Q: The target is a lipid-binding SYLF domain-containing protein from Azoarcus: MFPRSRTTLALLLLATASPTAQAADEAAQQRAEIHRMCDEALSTLYAARPTARTIVARSAGYGCFSGFGVSLLLGGAGARGMVRDNASGEVVYMNMGQASAGLDIGIKDYREVLVFRDRETIQRFVESGWQIAGTANATLRVSDRGLASEITEALRDPIAIYPMTRAGLAAGVAAGGRRYWRDEQIN

The starting design is a 68-residue minibinder: SKELIKLFKKEVKNLKMFYKIFVEEDSSKYPNAPGQTNEDFKEVIDKFFKVQLKALIKMYKKIIKELQ

Here is the predicted structure of the unmutated complex.
């Protein structure tokens, strides 16, 4: 006659959700946010440079990163994102940190798309990470010479970087160090 | 005042994360861009970032203590 203990238990169970269940919900929300960010970053890239659609489609895969919190006085940036293998559809969530000598573009507006020439490069990047010292803006592609020339040029390097803001392509990033690593929480 | 303390605590957390990622982490674990070495990366971090990070963390902790 007293199903209230089961109903009360259900209410208590909702009130006593485990920390593991909360962590899983937060991870799923973070993954969904990264996917939305990546769709937006690709849309921004394609609007600013329509040939990039073919370049990304013909690449081995791509990555998308968007900025998050930084020091008020230090010219550093953090970013969160993902790398997608075009052939398998597999996604690995990643972080990026940038250490620079000064202020750069707005951190909340910073985005970038990476284009990977081959699958071995994707595997190394997602398993071991990657790092760059200095002002490595060499991957920005500004020439509009035609589709075949742009594809060859964009896929010459193992990794090409398209720095952006939410409004469009950026001229570059600040000097310093940059490091990418696998996210341990949301994969 | 509590909002300021929360802001500075968040900044300390971010700076400690950068210190762990760039200073404590073994640079030899990471593949480098073409033509670069682990020493190239470490030089940039040591020269331009490490000293500034430590100084900022110390400064923010002092500010937090005085606001409490």
């Amino acid at each position: 006659m007293f199903p209230r203990s089961r109903t009360t238990l259900a209410l208590l169970l909702l009130a006593t959700a485990s920390p593991t269940a909360q962590a899983a919900d937060e991870a799923a929300q973070q993954r969904a946010e990264i996917h939305r960010m990546c769709d937006e970053a690709l849309s921004t890239l394609y609007a600013a440079r329509p040939t990039a659609r073919t370049i990304v489609a013909r690449s081995a895969g791509y990555g998308c990163f968007s900025g998050f919190g930084v020091s008020l006085l230090l010219g550093g940036a953090g970013a969160r994102g993902m790398v997608r293998d075009n052939a398998s559809g597999e996604v690995v969530y990643m972080n990026m940190g940038q250490a620079s000598a000064g202020l750069d573009i707005g951190i909340k507006d910073y985005r970038e798309v990476l284009v990977f020439r081959d699958r071995e490069t994707i595997q190394r990047f997602v398993e071991s990470g990657w790092q760059i010292a200095g002002t490595a803006n060499a991957t920005l592609r500004v020439s509009d010479r035609g589709l075949a020339s742009e594809i060859t040029e964009a896929l010459r390097d193992p990794i090409a970087i398209y720095p952006m803001t939410r409004a469009g392509l950026a001229a570059g990033v600040a000097a310093g160090g940059r490091r990418y690593w696998r996210d341990e929480q949301i994969n | 005042s509590k909002e300021l303390i929360k802001l500075f605590k968040k900044e300390v957390k971010n700076l400690k994360m950068f210190y762990k990622i760039f200073v404590e982490e073994d640079s030899s674990k990471y593949p480098n861009a073409p033509g670069q070495t682990n020493e190239d990366f470490k030089e940039v971090i040591d020269k331009f970032f490490k000293v500034q990070l430590k100084a900022l963390i110390k400064m923010y902790k002092k500010i937090i203590k005085e606001l409490q």

How does it sit?

A: Binder helix 1 lies against target Ser71, Leu72, Ala77, Gly97 to Ala99, Arg179 and Trp181. The following loop runs along target Ser128 to Ala133, hydrogen bonding repeatedly with Gln131. Helix 2 reaches from there across target Gly176 to Arg179 and on to Leu74. All structures and outcomes here are computed, not measured.

Q: Each trial mutates the template, the best design so far. In helix 1, Ile21 rests on target Trp181 and makes a backbone hydrogen bond to Arg179. Is I21S a stronger binder?

A: No, it is predicted to be weaker. Ser21 keeps both contacts, while binder Pro31 loses target Arg124. A small polar side chain probably covers the tryptophan less well.

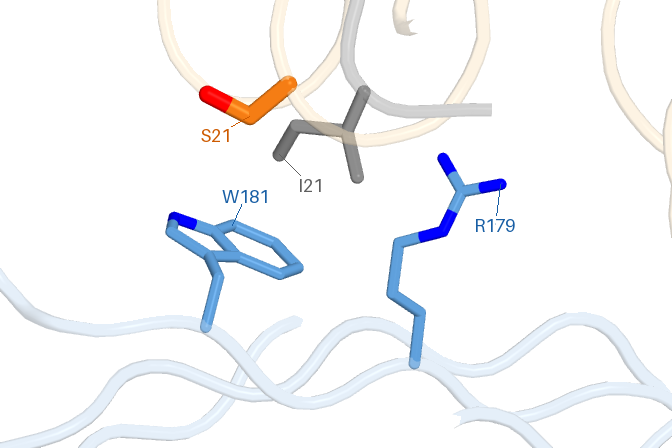
I21S beside target Arg179 and Trp181, with the old side chain gray, the new one orange and target residues blue. Here and below, any dashes link polar atoms that lie close in one sampled model; the text goes by what most predictions agree on, which may be fewer bonds.

Q: Asp46, in helix 2, has no steady target contact. Where does D46Y stand against the template?

A: Far ahead in the predictions, so it becomes the template. Tyr46 makes no steady contact either, but binder Glu11, Met17 and Phe18 gain target Leu73, Val70 and Gly76 respectively, while Phe49 loses Ala99. The benefit seems indirect, perhaps a resettling of the helices.

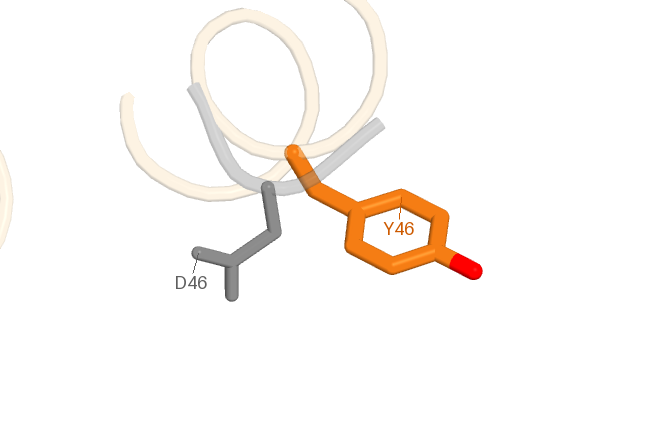
D46Y, with no target residue close enough to draw.

Q: Gln36, in the loop, touches target Ala133 and hydrogen bonds to its backbone. Does the binder attach better after Q36D?

A: No, it is expected to attach less well. Asp36 keeps both interactions, though binder Met17 loses target Val70. The local contacts don't explain the drop.

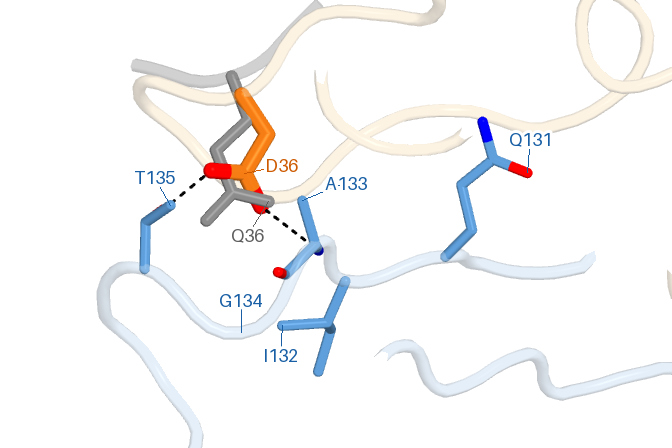
Q36D with target Gln131 to Thr135.

Q: Ala55, in helix 2, just grazes target Leu74. Is A55V neutral?

A: No, it is predicted to be strongly detrimental. Val55 has no steady contact, and binder Glu11, Met17 and Phe22 lose target Leu73, Val70 and Arg179 respectively. The branched side chain may unsettle this template's pose.

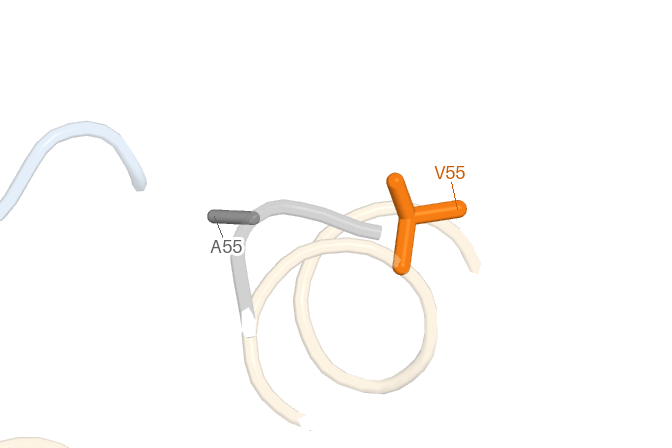
A55V, with the old binder laid onto the new pose and no target residue close enough to draw.

Q: Back at Ile21, against target Trp181 and Arg179, how does I21V change binding?

A: It erodes predicted binding, although Val21 keeps the same contacts. With both serine and valine falling short, isoleucine's larger hydrophobic surface probably matters.

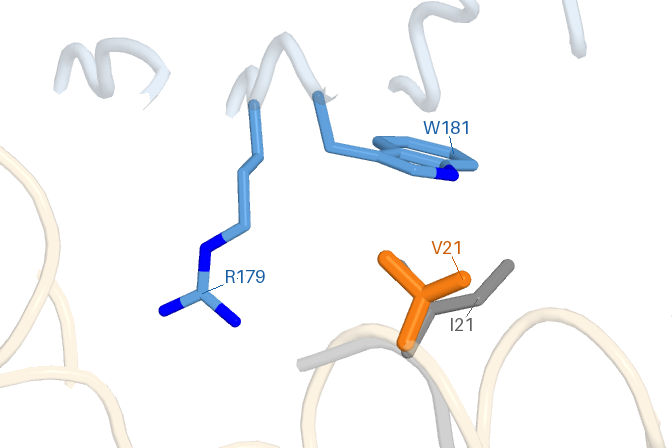
I21V with target Arg179 and Trp181.

Q: Val44, in helix 2, sits on target Ala133 and Gly176. Is binding better after V44A, or not?

A: Not in the prediction; it's worse. Ala44 keeps Ala133 but loses Gly176. Helix 1 shifts its contacts too, gaining around target Ser71, Leu72 and Leu74 and losing at Val70 and Arg179. Glycine has no side chain, so the binder probably must supply the bulk here.

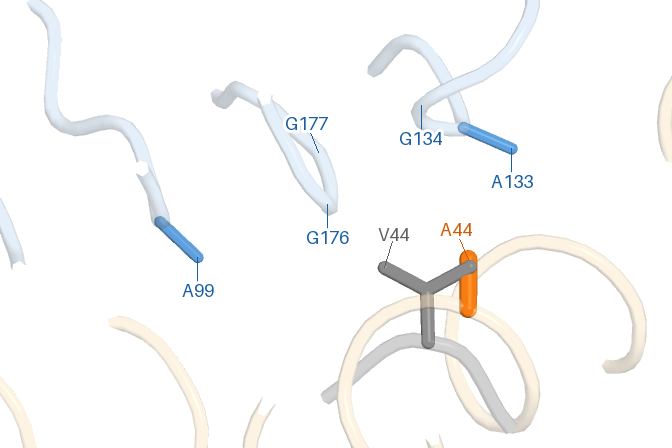
V44A with target Ala99, Ala133, Gly134, Gly176 and Gly177.

Q: Gln52, in helix 2, lies against target Leu72 and Leu74. Is Q52R stronger than the template?

A: No, the two are modelled as equivalent, and Gln52 stays. Arg52 trades the leucines for target Gly75 and Ala101, hydrogen bonding to the Gly75 backbone. Binder Phe48 gains target Ala101 and Gly176, while helix 1 loses contacts with Val70 and Leu73. The gains and losses may cancel.

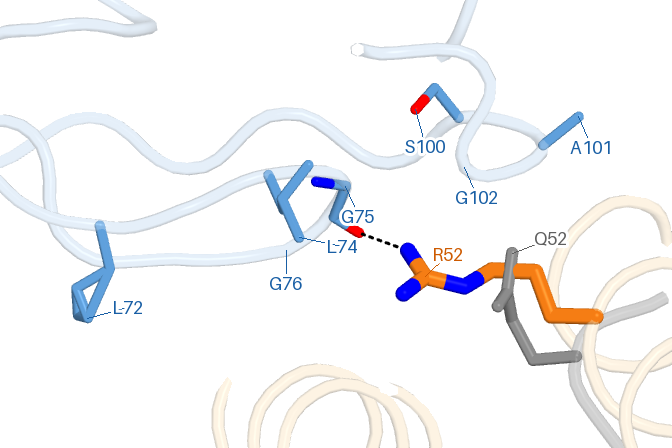
Q52R with target Leu72, Leu74 to Gly76 and Ser100 to Gly102.

Q: Leu15, in helix 1, only brushes target Leu72. Where does L15F stand?

A: It is predicted to be ahead, and joins D46Y in the template. Phe15 still only brushes Leu72. Binder Phe18 gains target Ser71, and Tyr30 picks up Trp130 as Ala33 loses it. The ring may help indirectly, by adjusting how helix 1 is seated.

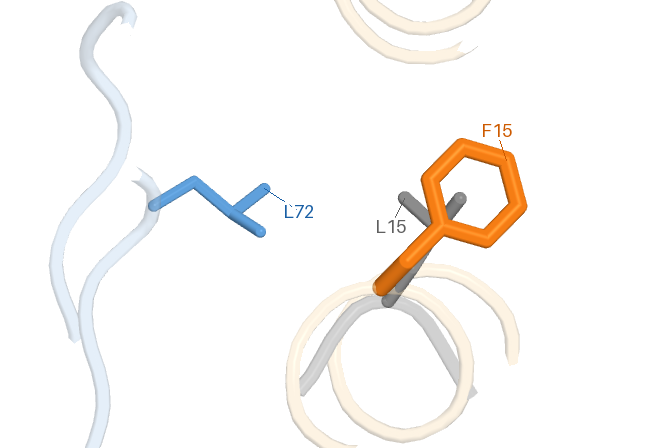
L15F with target Leu72.

Q: In this template, Gln36 still touches target Ala133 and bonds to its backbone. Does Q36D make it attach better?

A: No, it is expected to attach about as before, and Gln36 stays. Asp36 again keeps both interactions, while binder Val44 loses target Gly176. The earlier penalty apparently depends on the surrounding design.

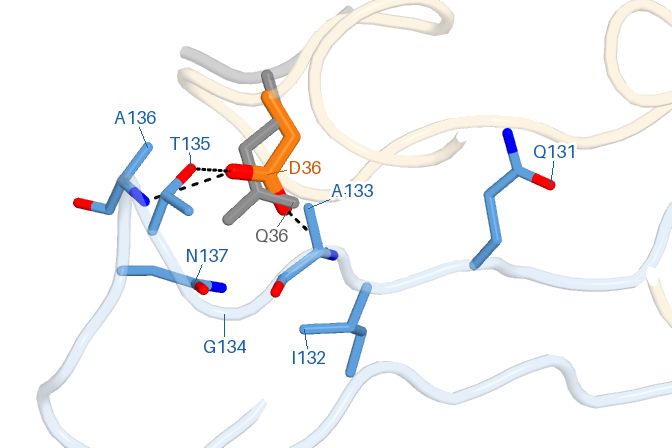
Q36D with target Gln131 to Asn137.

Q: Ala55 now rests against target Leu74. Is A55V neutral here?

A: Yes, it is predicted to be neutral, and is not kept. Val55 holds on to Leu74, and binder Met59 gains target Leu73. The pose with Phe15 seems to accommodate a valine that the earlier template handles badly.

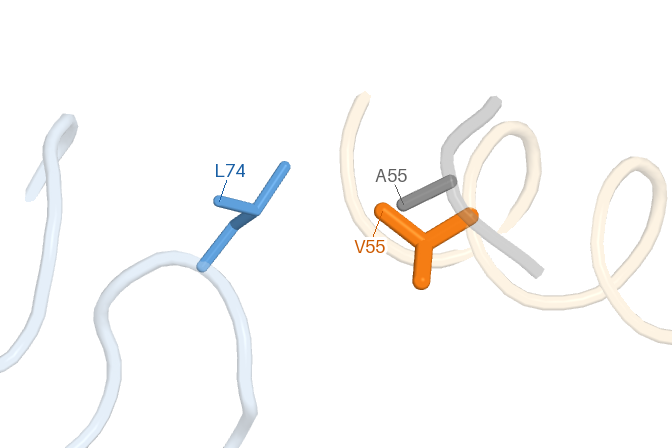
A55V with target Leu74.

Q: Lys16, in helix 1, makes no steady contact with the target. How does K16E change binding?

A: It reduces computed binding. Glu16 has no steady contact either. Binder Glu11 loses target Leu72 and its hydrogen bond to the Leu73 backbone, and Asn14 loses Val70, though Ala33 regains Trp130. Reversing the charge may disturb helix 1 indirectly.

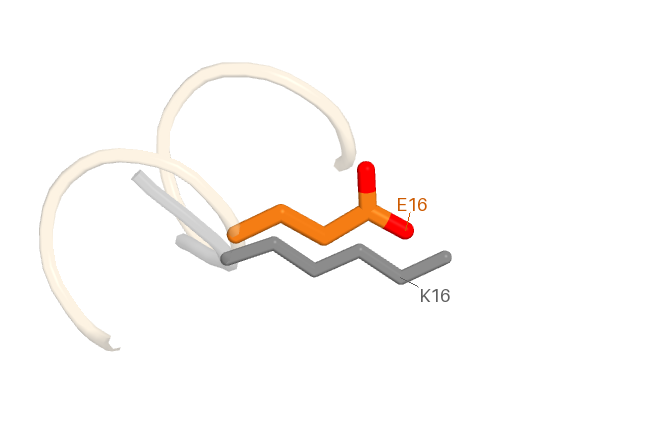
K16E, with no target residue near enough to draw.

Q: Phe48, in helix 2, covers target Leu72, Gly76, Ala99 and Ser100. Is binding better after F48G?

A: No, the prediction is far worse. Gly48 keeps none of those contacts, and binder Glu11 loses its hold on target Leu72 and Leu73. Removing the ring probably leaves a hollow, and glycine also tends to destabilize helices.

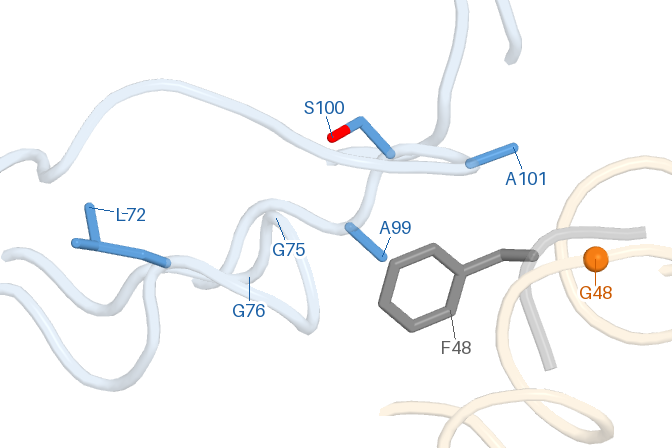
F48G with target Leu72, Gly75, Gly76 and Ala99 to Ala101.

Q: Phe18, in helix 1, spans target Val70, Ser71, Leu72, Gly76 and Ala77. Is F18S a stronger binder?

A: No, weaker by prediction. Ser18 has no steady contact, and binder Glu11 again comes away from target Leu72 and Leu73. Binder Gln36 gains contacts with target Gln131 and Ile132, but not enough to compensate. Serine is probably too small and polar for this largely nonpolar patch.

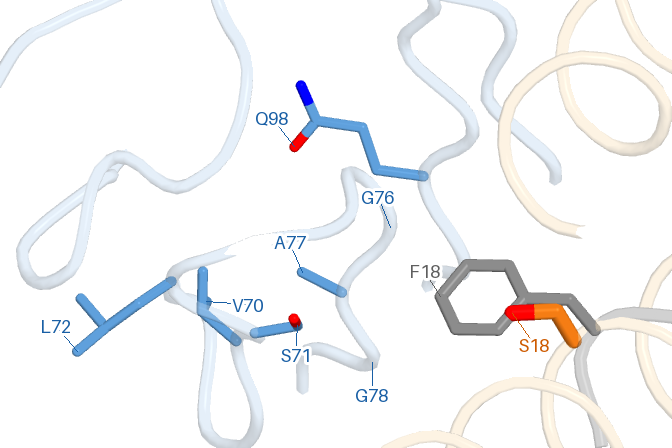
F18S with target Val70 to Leu72, Gly76 to Gly78 and Gln98.

Q: Ser27, in the loop, hydrogen bonds to target Gln131 and Arg179, and its backbone also bonds to Gln131. Where does S27N stand?

A: Level with the template in the predictions, so Ser27 stays. Asn27 bonds to both partners, though the backbone bond goes and binder Tyr30 loses target Trp130. Either small polar side chain seems able to serve.

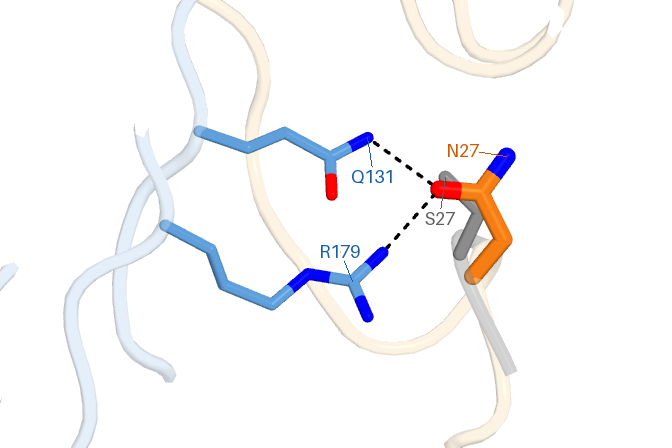
S27N with target Gln131 and Arg179.

Q: Tyr30, also in the loop, lies on target Gly129, Trp130, Gln131 and Arg179. Does the binder attach better after Y30F?

A: No, predicted attachment is about the same, and Tyr30 stays. Phe30 keeps the same contacts, suggesting that the ring does the work and the hydroxyl adds little.

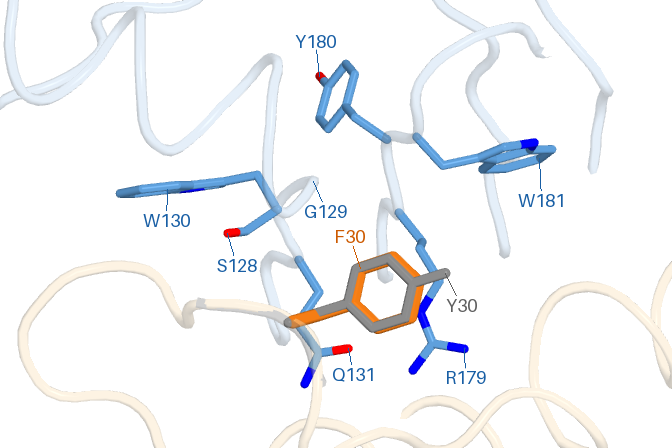
Y30F with target Ser128 to Gln131 and Arg179 to Trp181.

Q: Ala33, in the loop, touches target Ile132 and shares a backbone-to-backbone hydrogen bond with Gln131. Is A33Q neutral?

A: Yes, it is modelled as neutral, and is not kept. Gln33 still touches Ile132 and hydrogen bonds to target Trp130 and the Ile159 backbone, but loses the Gln131 bond. The new bonds may merely replace what is lost.

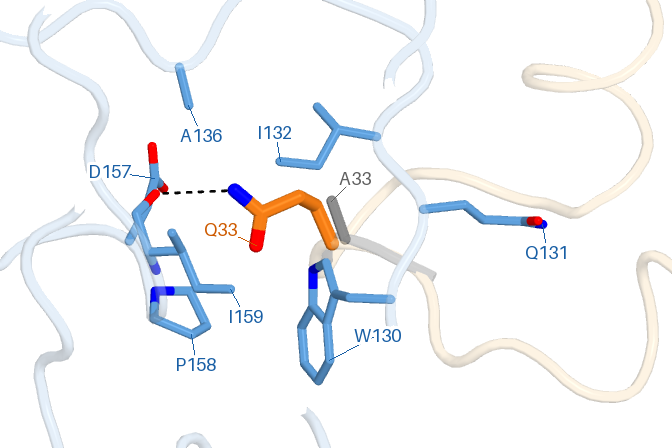
A33Q with target Trp130 to Ile132, Ala136 and Asp157 to Ile159.

Q: Which design is best overall?

A: The one carrying D46Y and L15F, with a confidently modelled interface and predicted binding far better than the start's: SKELIKLFKKEVKNFKMFYKIFVEEDSSKYPNAPGQTNEDFKEVIYKFFKVQLKALIKMYKKIIKELQ

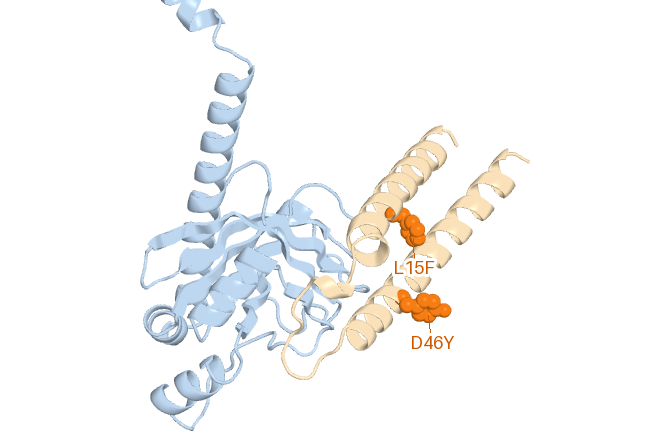
The final complex, with the target pale blue, the binder pale orange and the side chains that differ from the start as orange spheres.

Q: What does this target want from a binder?

A: The predictions favor large hydrophobic side chains over the target's small residues and nonpolar patches. Binder Phe18 and Phe48 cover the region around target Leu72 and Gly76, Ile21 meets Trp181, and Val44 reaches Gly176. Every smaller replacement tried at these positions lowers predicted binding. Binder Phe22 and Phe41 also lie in the interface, both against target Arg179, but are untested.

Along the binder's loop, the modelled interface relies on hydrogen bonds to target Gln131 and Arg179. Serine or asparagine suits position 27, and either tyrosine or phenylalanine suits 30. New hydrogen bonds from positions 33 and 52 bring no net predicted gain.

The predictions also favor Tyr46 and Phe15, which make little or no direct contact, and disfavor glutamate at 16. Asp36 and Val55 are best avoided, since each is harmful in one template and only neutral in another.